# Point mutations in a minibinder against a glyoxalase/fosfomycin resistance/dioxygenase domain-containing protein

Target sequence: MTEDPRPSFAIGHMRLAVEDVPAAYGFFVRHGMRGILERDAFAILELRGGTHLILNEAEIPIPNGERAPFDLMVDDIDETHRRFVEDGVEATTIERGNIHDSFSVKGPSGYSIPINSSHVAGVV

Starting binder sequence: HTLREFIEIIIGDARTIKNDPKLFREFAKAAKKHEKELLSLFTRIIKERRASGEVTLEQFLNITHGFNVLLDAGIKAEEGDEAKVAELLSFLN

Here is the predicted structure of the unmutated complex.
Amino acid sequence: MTEDPRPSFAIGHMRLAVEDVPAAYGFFVRHGMRGILERDAFAILELRGGTHLILNEAEIPIPNGERAPFDLMVDDIDETHRRFVEDGVEATTIERGNIHDSFSVKGPSGYSIPINSSHVAGVV
Amino acid sequence: HTLREFIEIIIGDARTIKNDPKLFREFAKAAKKHEKELLSLFTRIIKERRASGEVTLEQFLNITHGFNVLLDAGIKAEEGDEAKVAELLSFLN
Repeated sequence: MTEDPRPSFAIGHMRLAVEDVPAAYGFFVRHGMRGILERDAFAILELRGGTHLILNEAEIPIPNGERAPFDLMVDDIDETHRRFVEDGVEATTIERGNIHDSFSVKGPSGYSIPINSSHVAGVV
Repeated sequence: HTLREFIEIIIGDARTIKNDPKLFREFAKAAKKHEKELLSLFTRIIKERRASGEVTLEQFLNITHGFNVLLDAGIKAEEGDEAKVAELLSFLN
């Protein structure tokens, strides 16, 4: 068990409970995830690197501004911000000068989704 | 198999259908022909079991995952989209 020095764990799936699965699926596909499966109460999307986002119906309403349980890392935060704004998505200003440049967008069900500049070298 | 029998198999372990080519082909025909009825029946059964406490939230989410993947895989199989079938079934480990 010593041939692979990589850490034992990888993230396989993230889940997000949403109030309107088709609407959330459409949002994520429009803004850069690959659509895998869409149904009225269940969806699967793919992120870069073969990780996946599972959408389920929320059992209770999502408080407006609820933080998503994940962040999205992007190669070009300025271009990403511009594209969200051009698409009419509510986005905060880019905060610069700490560990990351970052902003948040208002996503499906009113989630706040953090967007961060890349913290890895090269294309991931 | 009836629609309900397929649902009970999926509630037990969706991989039973995935791993049996003959059973998967039978399910796929039912899924294509009876998509709305199968979805409606599954939704009612699993929500009742969740509300009664017969299944936990984790079990509900896992069973729902398996059902939706198989339903779509079955329909795509009847449409001849073998690449999409392979992709969808990869979500049942």

The target was a glyoxalase/fosfomycin resistance/dioxygenase domain-containing protein from Gammaproteobacteria, of which this sequence may be one domain. The site lay mainly on its strands, where the hydrophobic I36, L37, F42 and I44 were accompanied by polar and charged residues, including R15, R34, R39, H52 and N56. A target loop supplied E59.

The 93-residue starting binder met this surface with three helices. Helix 3 formed salt bridges, helix 4 lay against target R15, L37, R39, F42 and N56, and helix 5 covered target I36, L37, I44 and H52.

All structures and mutational effects described here were computed, and none was measured experimentally. Each design was made from, and compared with, the best design up to that point, called the template. Mutations always refer to the binder.

## L39->E

Glutamate at position 39 of helix 3 gave a predicted gain. The leucine had only grazed target R39, whereas the carboxylate formed a salt bridge with it, and binder D72 also came to rest against that arginine. These additions apparently outweighed the nearby like charge of target D40 and the loss of a hydrogen bond between binder N62 and target R15. This design became the template.

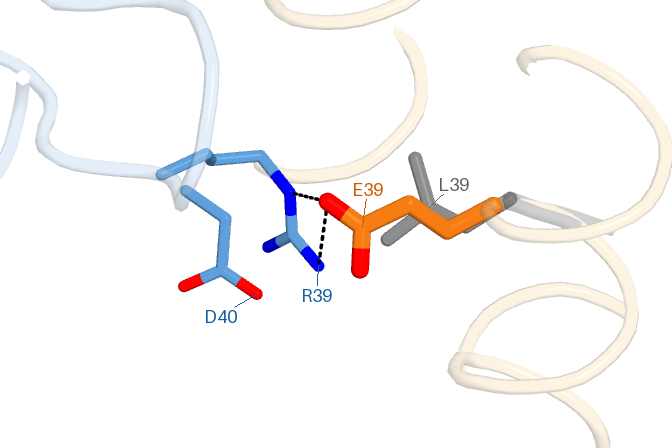
L39->E beside target R39 and D40, with the old side chain in gray, the new one in orange and target residues in blue. Dashes in these pictures mark polar contacts in a single prediction; the description keeps to bonds found in a majority of the models.

## E78->M

With methionine at position 78 of helix 4, the design performed about as well as the template in silico. Neither side chain made a lasting contact with the target, which probably explains why removing the charge mattered so little. The mutation was not retained.

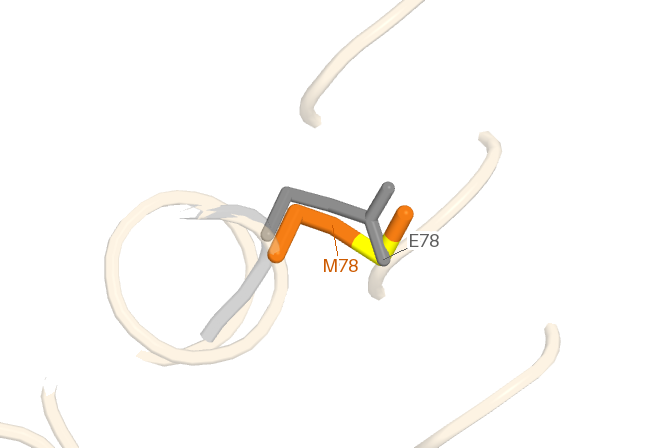
E78->M, with no target residue near enough to be drawn.

## N68->L

Replacing N68 in helix 4 with leucine caused a large predicted loss. Both side chains lay against target R39 and F42, but with leucine, binder D72 no longer packed against R39 and binder K84 lost its hydrogen bond to the target I36 backbone. Binder N62 regained its bond to target R15. A polar amide may suit the edge of an arginine better than a branched hydrocarbon does, although the contacts hardly account for the size of the loss.

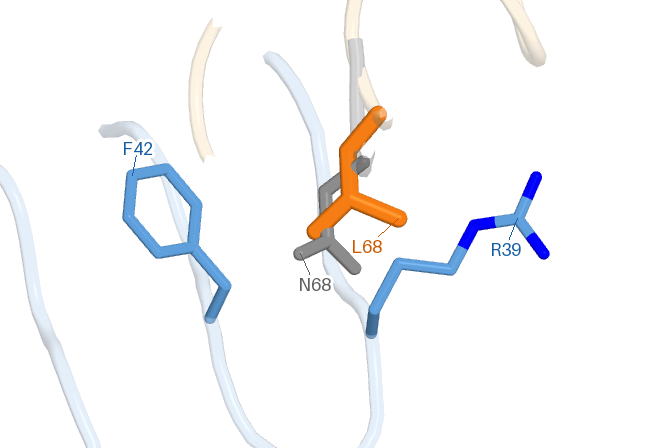
N68->L with target R39 and F42.

## L88->F

The design carrying L88->F in helix 5 was expected to be a much weaker binder. Leucine had rested on target L37, while phenylalanine found no stable partner. On the same helix, K84 lost its hydrogen bond to target I36 and E87 its salt bridge to target R34, although the bond from binder N62 to target R15 returned. The larger ring probably did not fit and displaced helix 5.

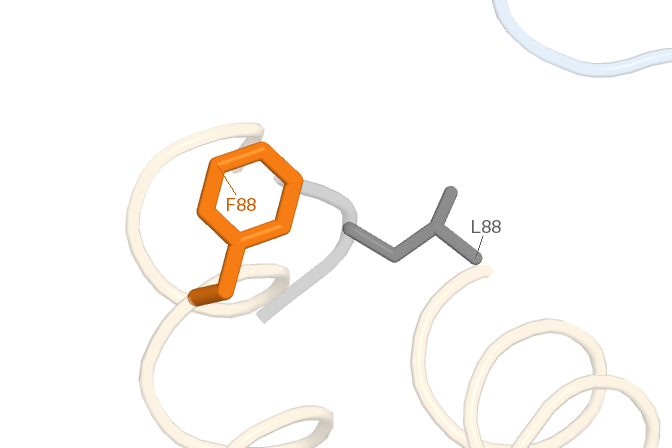
L88->F, with the old binder superimposed on the new pose and no target residue close enough to show.

## N68->E

Glutamate at position 68 underperformed the template in silico. It kept the contacts with target R39 and F42 and added a salt bridge to R39, and binder N62 again bonded to target R15. However, binder D72 stopped packing against the target's R39. Binder E35, E39 and D72 already paired with that arginine, so another carboxylate may have brought more repulsion than attraction. Asparagine, which had fared better than both a nonpolar and an acidic replacement, was kept.

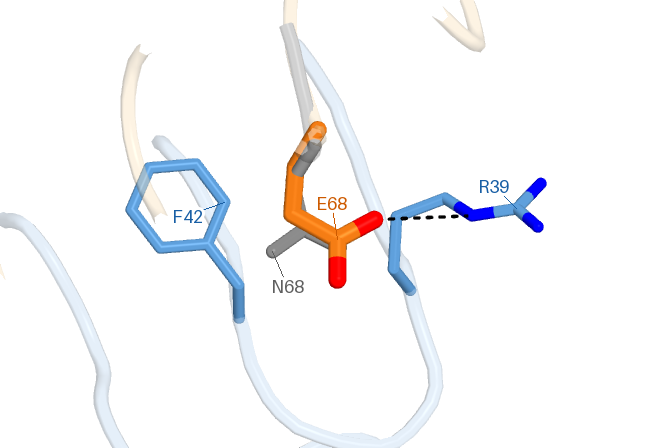
N68->E next to target R39 and F42.

## D72->W

A predicted loss followed the mutation of D72 in helix 4 to tryptophan. The indole still touched target L37 and R39 but could not reproduce the aspartate's salt bridge, and binder L71 lost its contact with target R39. Added bulk seemed a poor substitute for complementary charge here.

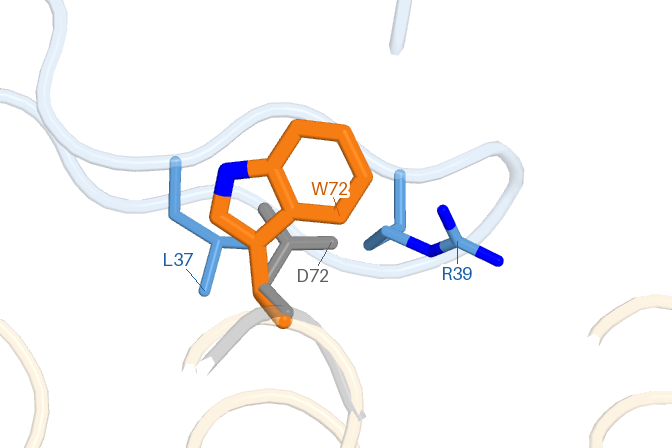
D72->W with target L37 and R39.

## F91->L

Leucine in place of F91 in helix 5 was expected to make a weaker binder. The aromatic ring had packed against target I36, I44 and H52, all of which leucine scarcely reached. Farther away, binder R50 lost its salt bridge to target E59, and binder L61 its packing against target N56. The smaller side chain probably left the patch underfilled.

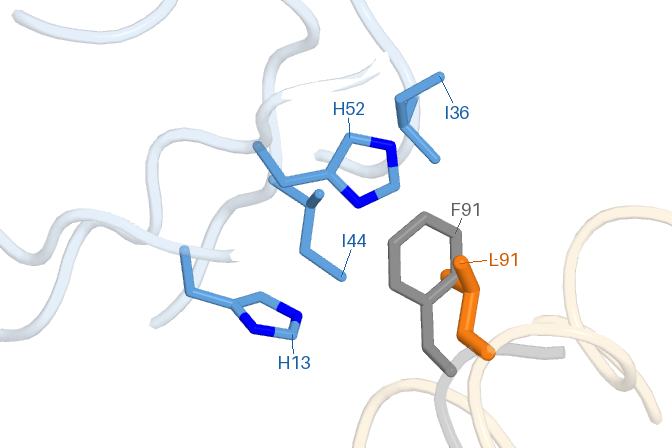
F91->L among target H13, I36, I44 and H52.

## N62->Y

Tyrosine at position 62 of helix 4 produced no appreciable predicted change. In this template the asparagine only brushed target R15, and tyrosine made no persistent contact, so little appeared to be lost or added. The template kept N62.

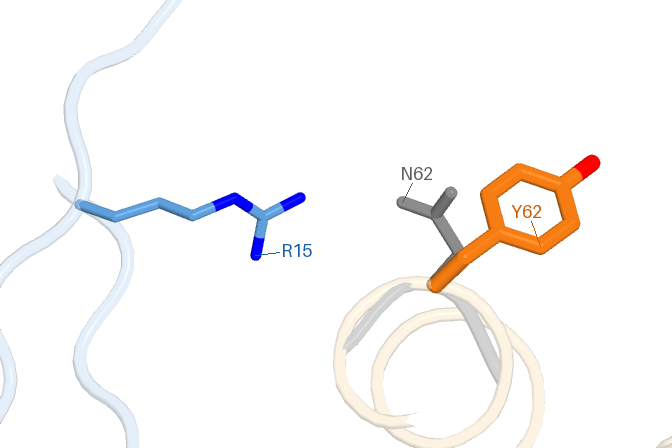
N62->Y near target R15.

## L71->P

The L71->P design underperformed by a wide margin in silico. Leucine had lain against target R39, but the mutant could not be placed reliably on the target, so its contacts were unknown. Proline lacks a backbone amide hydrogen and restricts backbone geometry, and it plausibly distorted helix 4, which carried much of the interface.

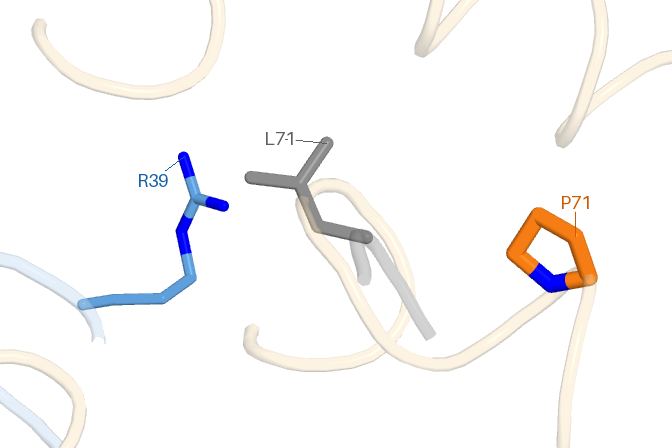
L71->P and target R39, with the variant overlaid on the earlier design's pose.

## L61->N

Mutating L61 in helix 4 to asparagine led to a predicted loss. Leucine had packed against target N56, whereas asparagine made only marginal contact with target R15 and N56. Although both target residues are polar, a nonpolar side chain lying against them seemed more useful than a short amide.

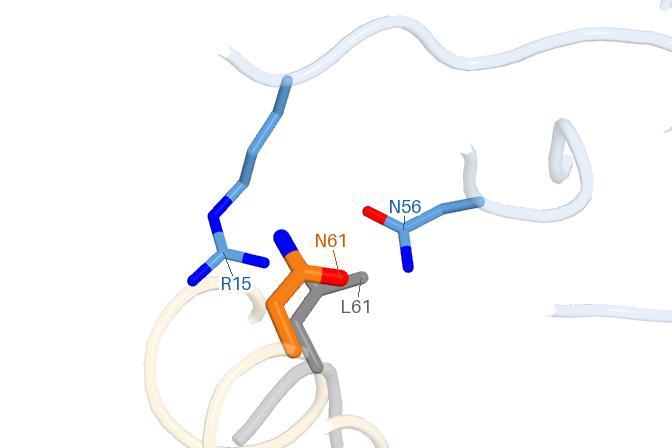
L61->N with target R15 and N56.

## K84->F

With phenylalanine at position 84 of helix 5, the design was expected to be a weaker binder. Lysine had donated a hydrogen bond to the backbone of target I36. The ring, which has no such donor, merely skimmed that residue and apparently offered too little packing to compensate.

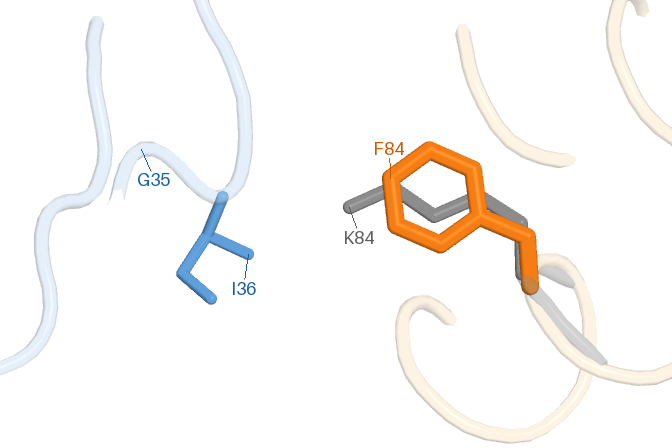
K84->F beside target G35 and I36.

## F91->M

Methionine at position 91 underperformed in silico. It preserved the ring's contacts with target I36 and H52 but not with I44, and binder D72 ceased to pack against target R39. Since neither leucine nor methionine matched phenylalanine, a broad aromatic face may be needed to span this patch.

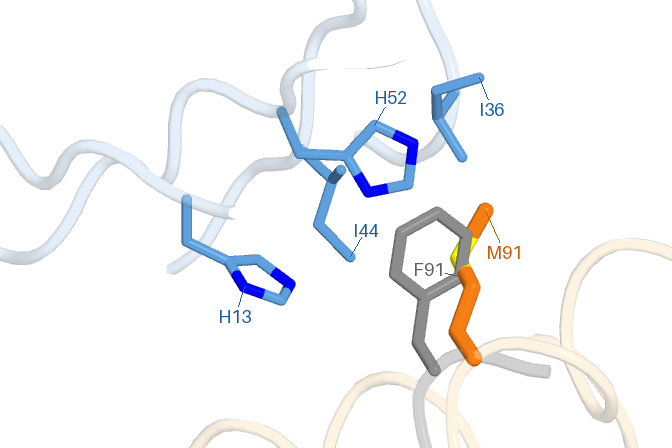
F91->M among target H13, I36, I44 and H52.

## F60->K

Lysine at position 60 of helix 4 outperformed the template in silico. Phenylalanine had made no sustained target contact, while lysine formed a salt bridge with E59 in the target loop. Binder E58 also gained a salt bridge to target R15, and binder N62 recovered its hydrogen bond to that arginine, while the bridge between binder K47 and target E57 was lost. The long, positive side chain may have helped seat this end of the helix. This design, carrying L39->E and F60->K, became the template.

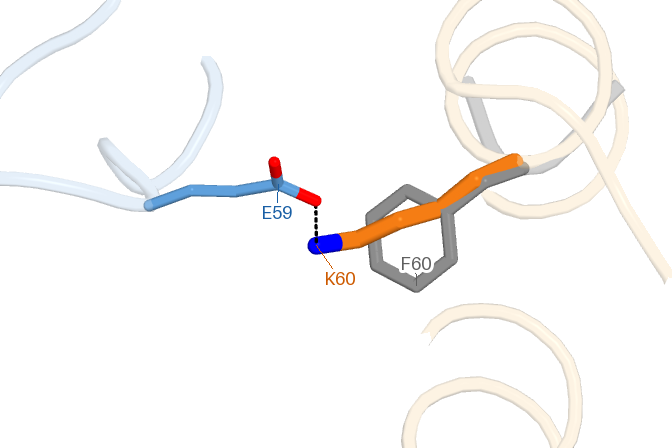
F60->K beside target E59.

## I75->Y

Exchanging I75 in helix 4 for tyrosine gave a predicted loss. Both side chains only grazed target R39, but with tyrosine, binder D72 lost its packing against that arginine. The ring may have disturbed D72, one helical turn away, as its own contacts offered no explanation.

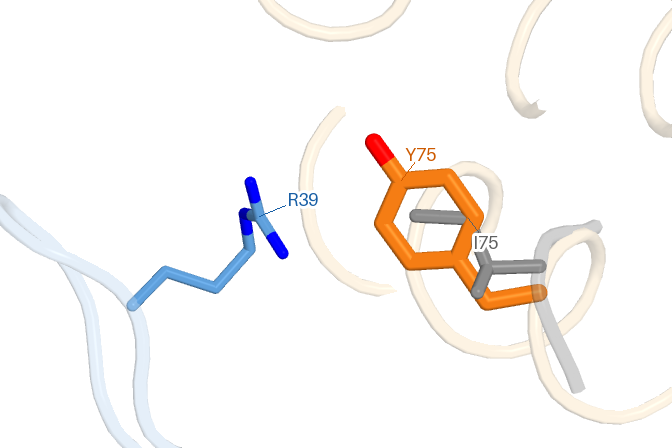
I75->Y near target R39.

## L61->K

The L61->K design was expected to be a far weaker binder. In this template leucine rested against both target R15 and N56, which lysine hardly touched. Binder E58 also lost its salt bridge to target R15, and binder D72 its packing against target R39. As with asparagine, a polar side chain failed to replace leucine's packing, and a positive charge near target R15 probably added repulsion.

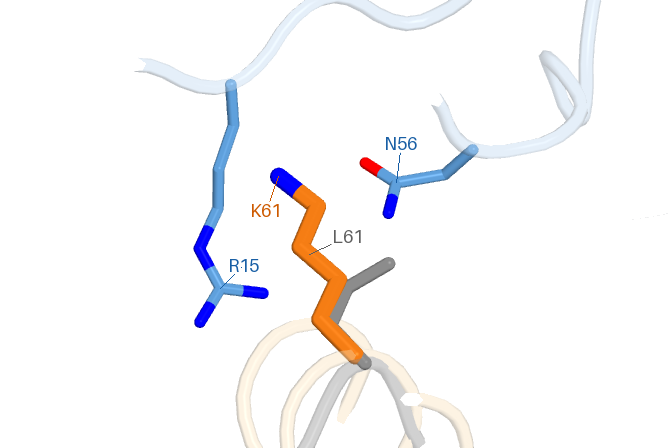
L61->K with target R15 and N56.

## R50->M

Methionine in place of R50 in helix 3 brought a large predicted loss. Arginine had formed a salt bridge with target E59, whereas methionine found no lasting partner. The bridge from binder E58 to target R15 also disappeared, as did the packing of binder E35 against target R39. Binder K60 apparently complemented R50 at the acidic loop but could not replace it.

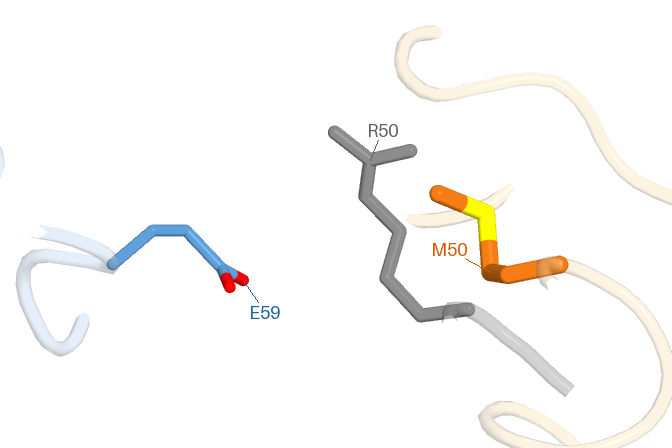
R50->M near target E59.

## Final design and preferences of the site

The best design carried L39->E and F60->K. It far outperformed the starting binder in silico, and its interface was predicted with confidence.

Final binder sequence: HTLREFIEIIIGDARTIKNDPKLFREFAKAAKKHEKELESLFTRIIKERRASGEVTLEQKLNITHGFNVLLDAGIKAEEGDEAKVAELLSFLN

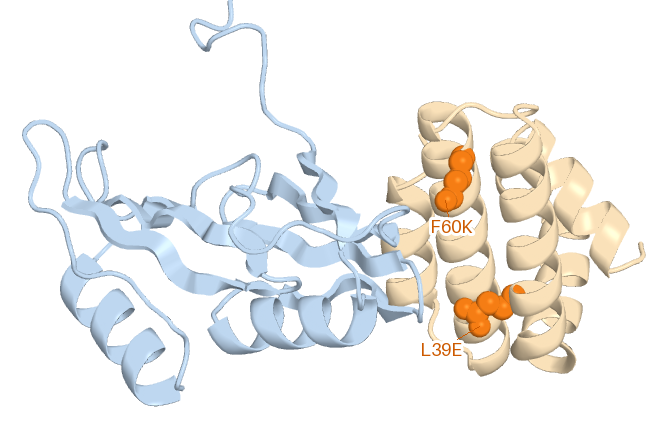
The final complex, with the target in pale blue, the binder in pale orange and the side chains introduced by L39->E and F60->K as orange spheres.

The predictions favored charge complementarity at two places: acidic binder residues at 35, 39 and 72 around target R39, and basic ones at 50 and 60 facing target E59. Both retained mutations turned a hydrophobic side chain with little target contact into a salt-bridge partner. For packing, they favored leucine at 61 against target R15 and N56, leucine at 88 against target L37, and phenylalanine at 91 across target I36, I44 and H52. A neutral amide was preferred at 68, and at 84 a hydrogen-bond donor able to reach the target I36 backbone.

The predictions argued against proline at 71, aromatic replacements at 72, 75, 84 and 88, polar or positive residues at 61, smaller side chains at 91, leucine or a further acid at 68, and removal of the charge at 50.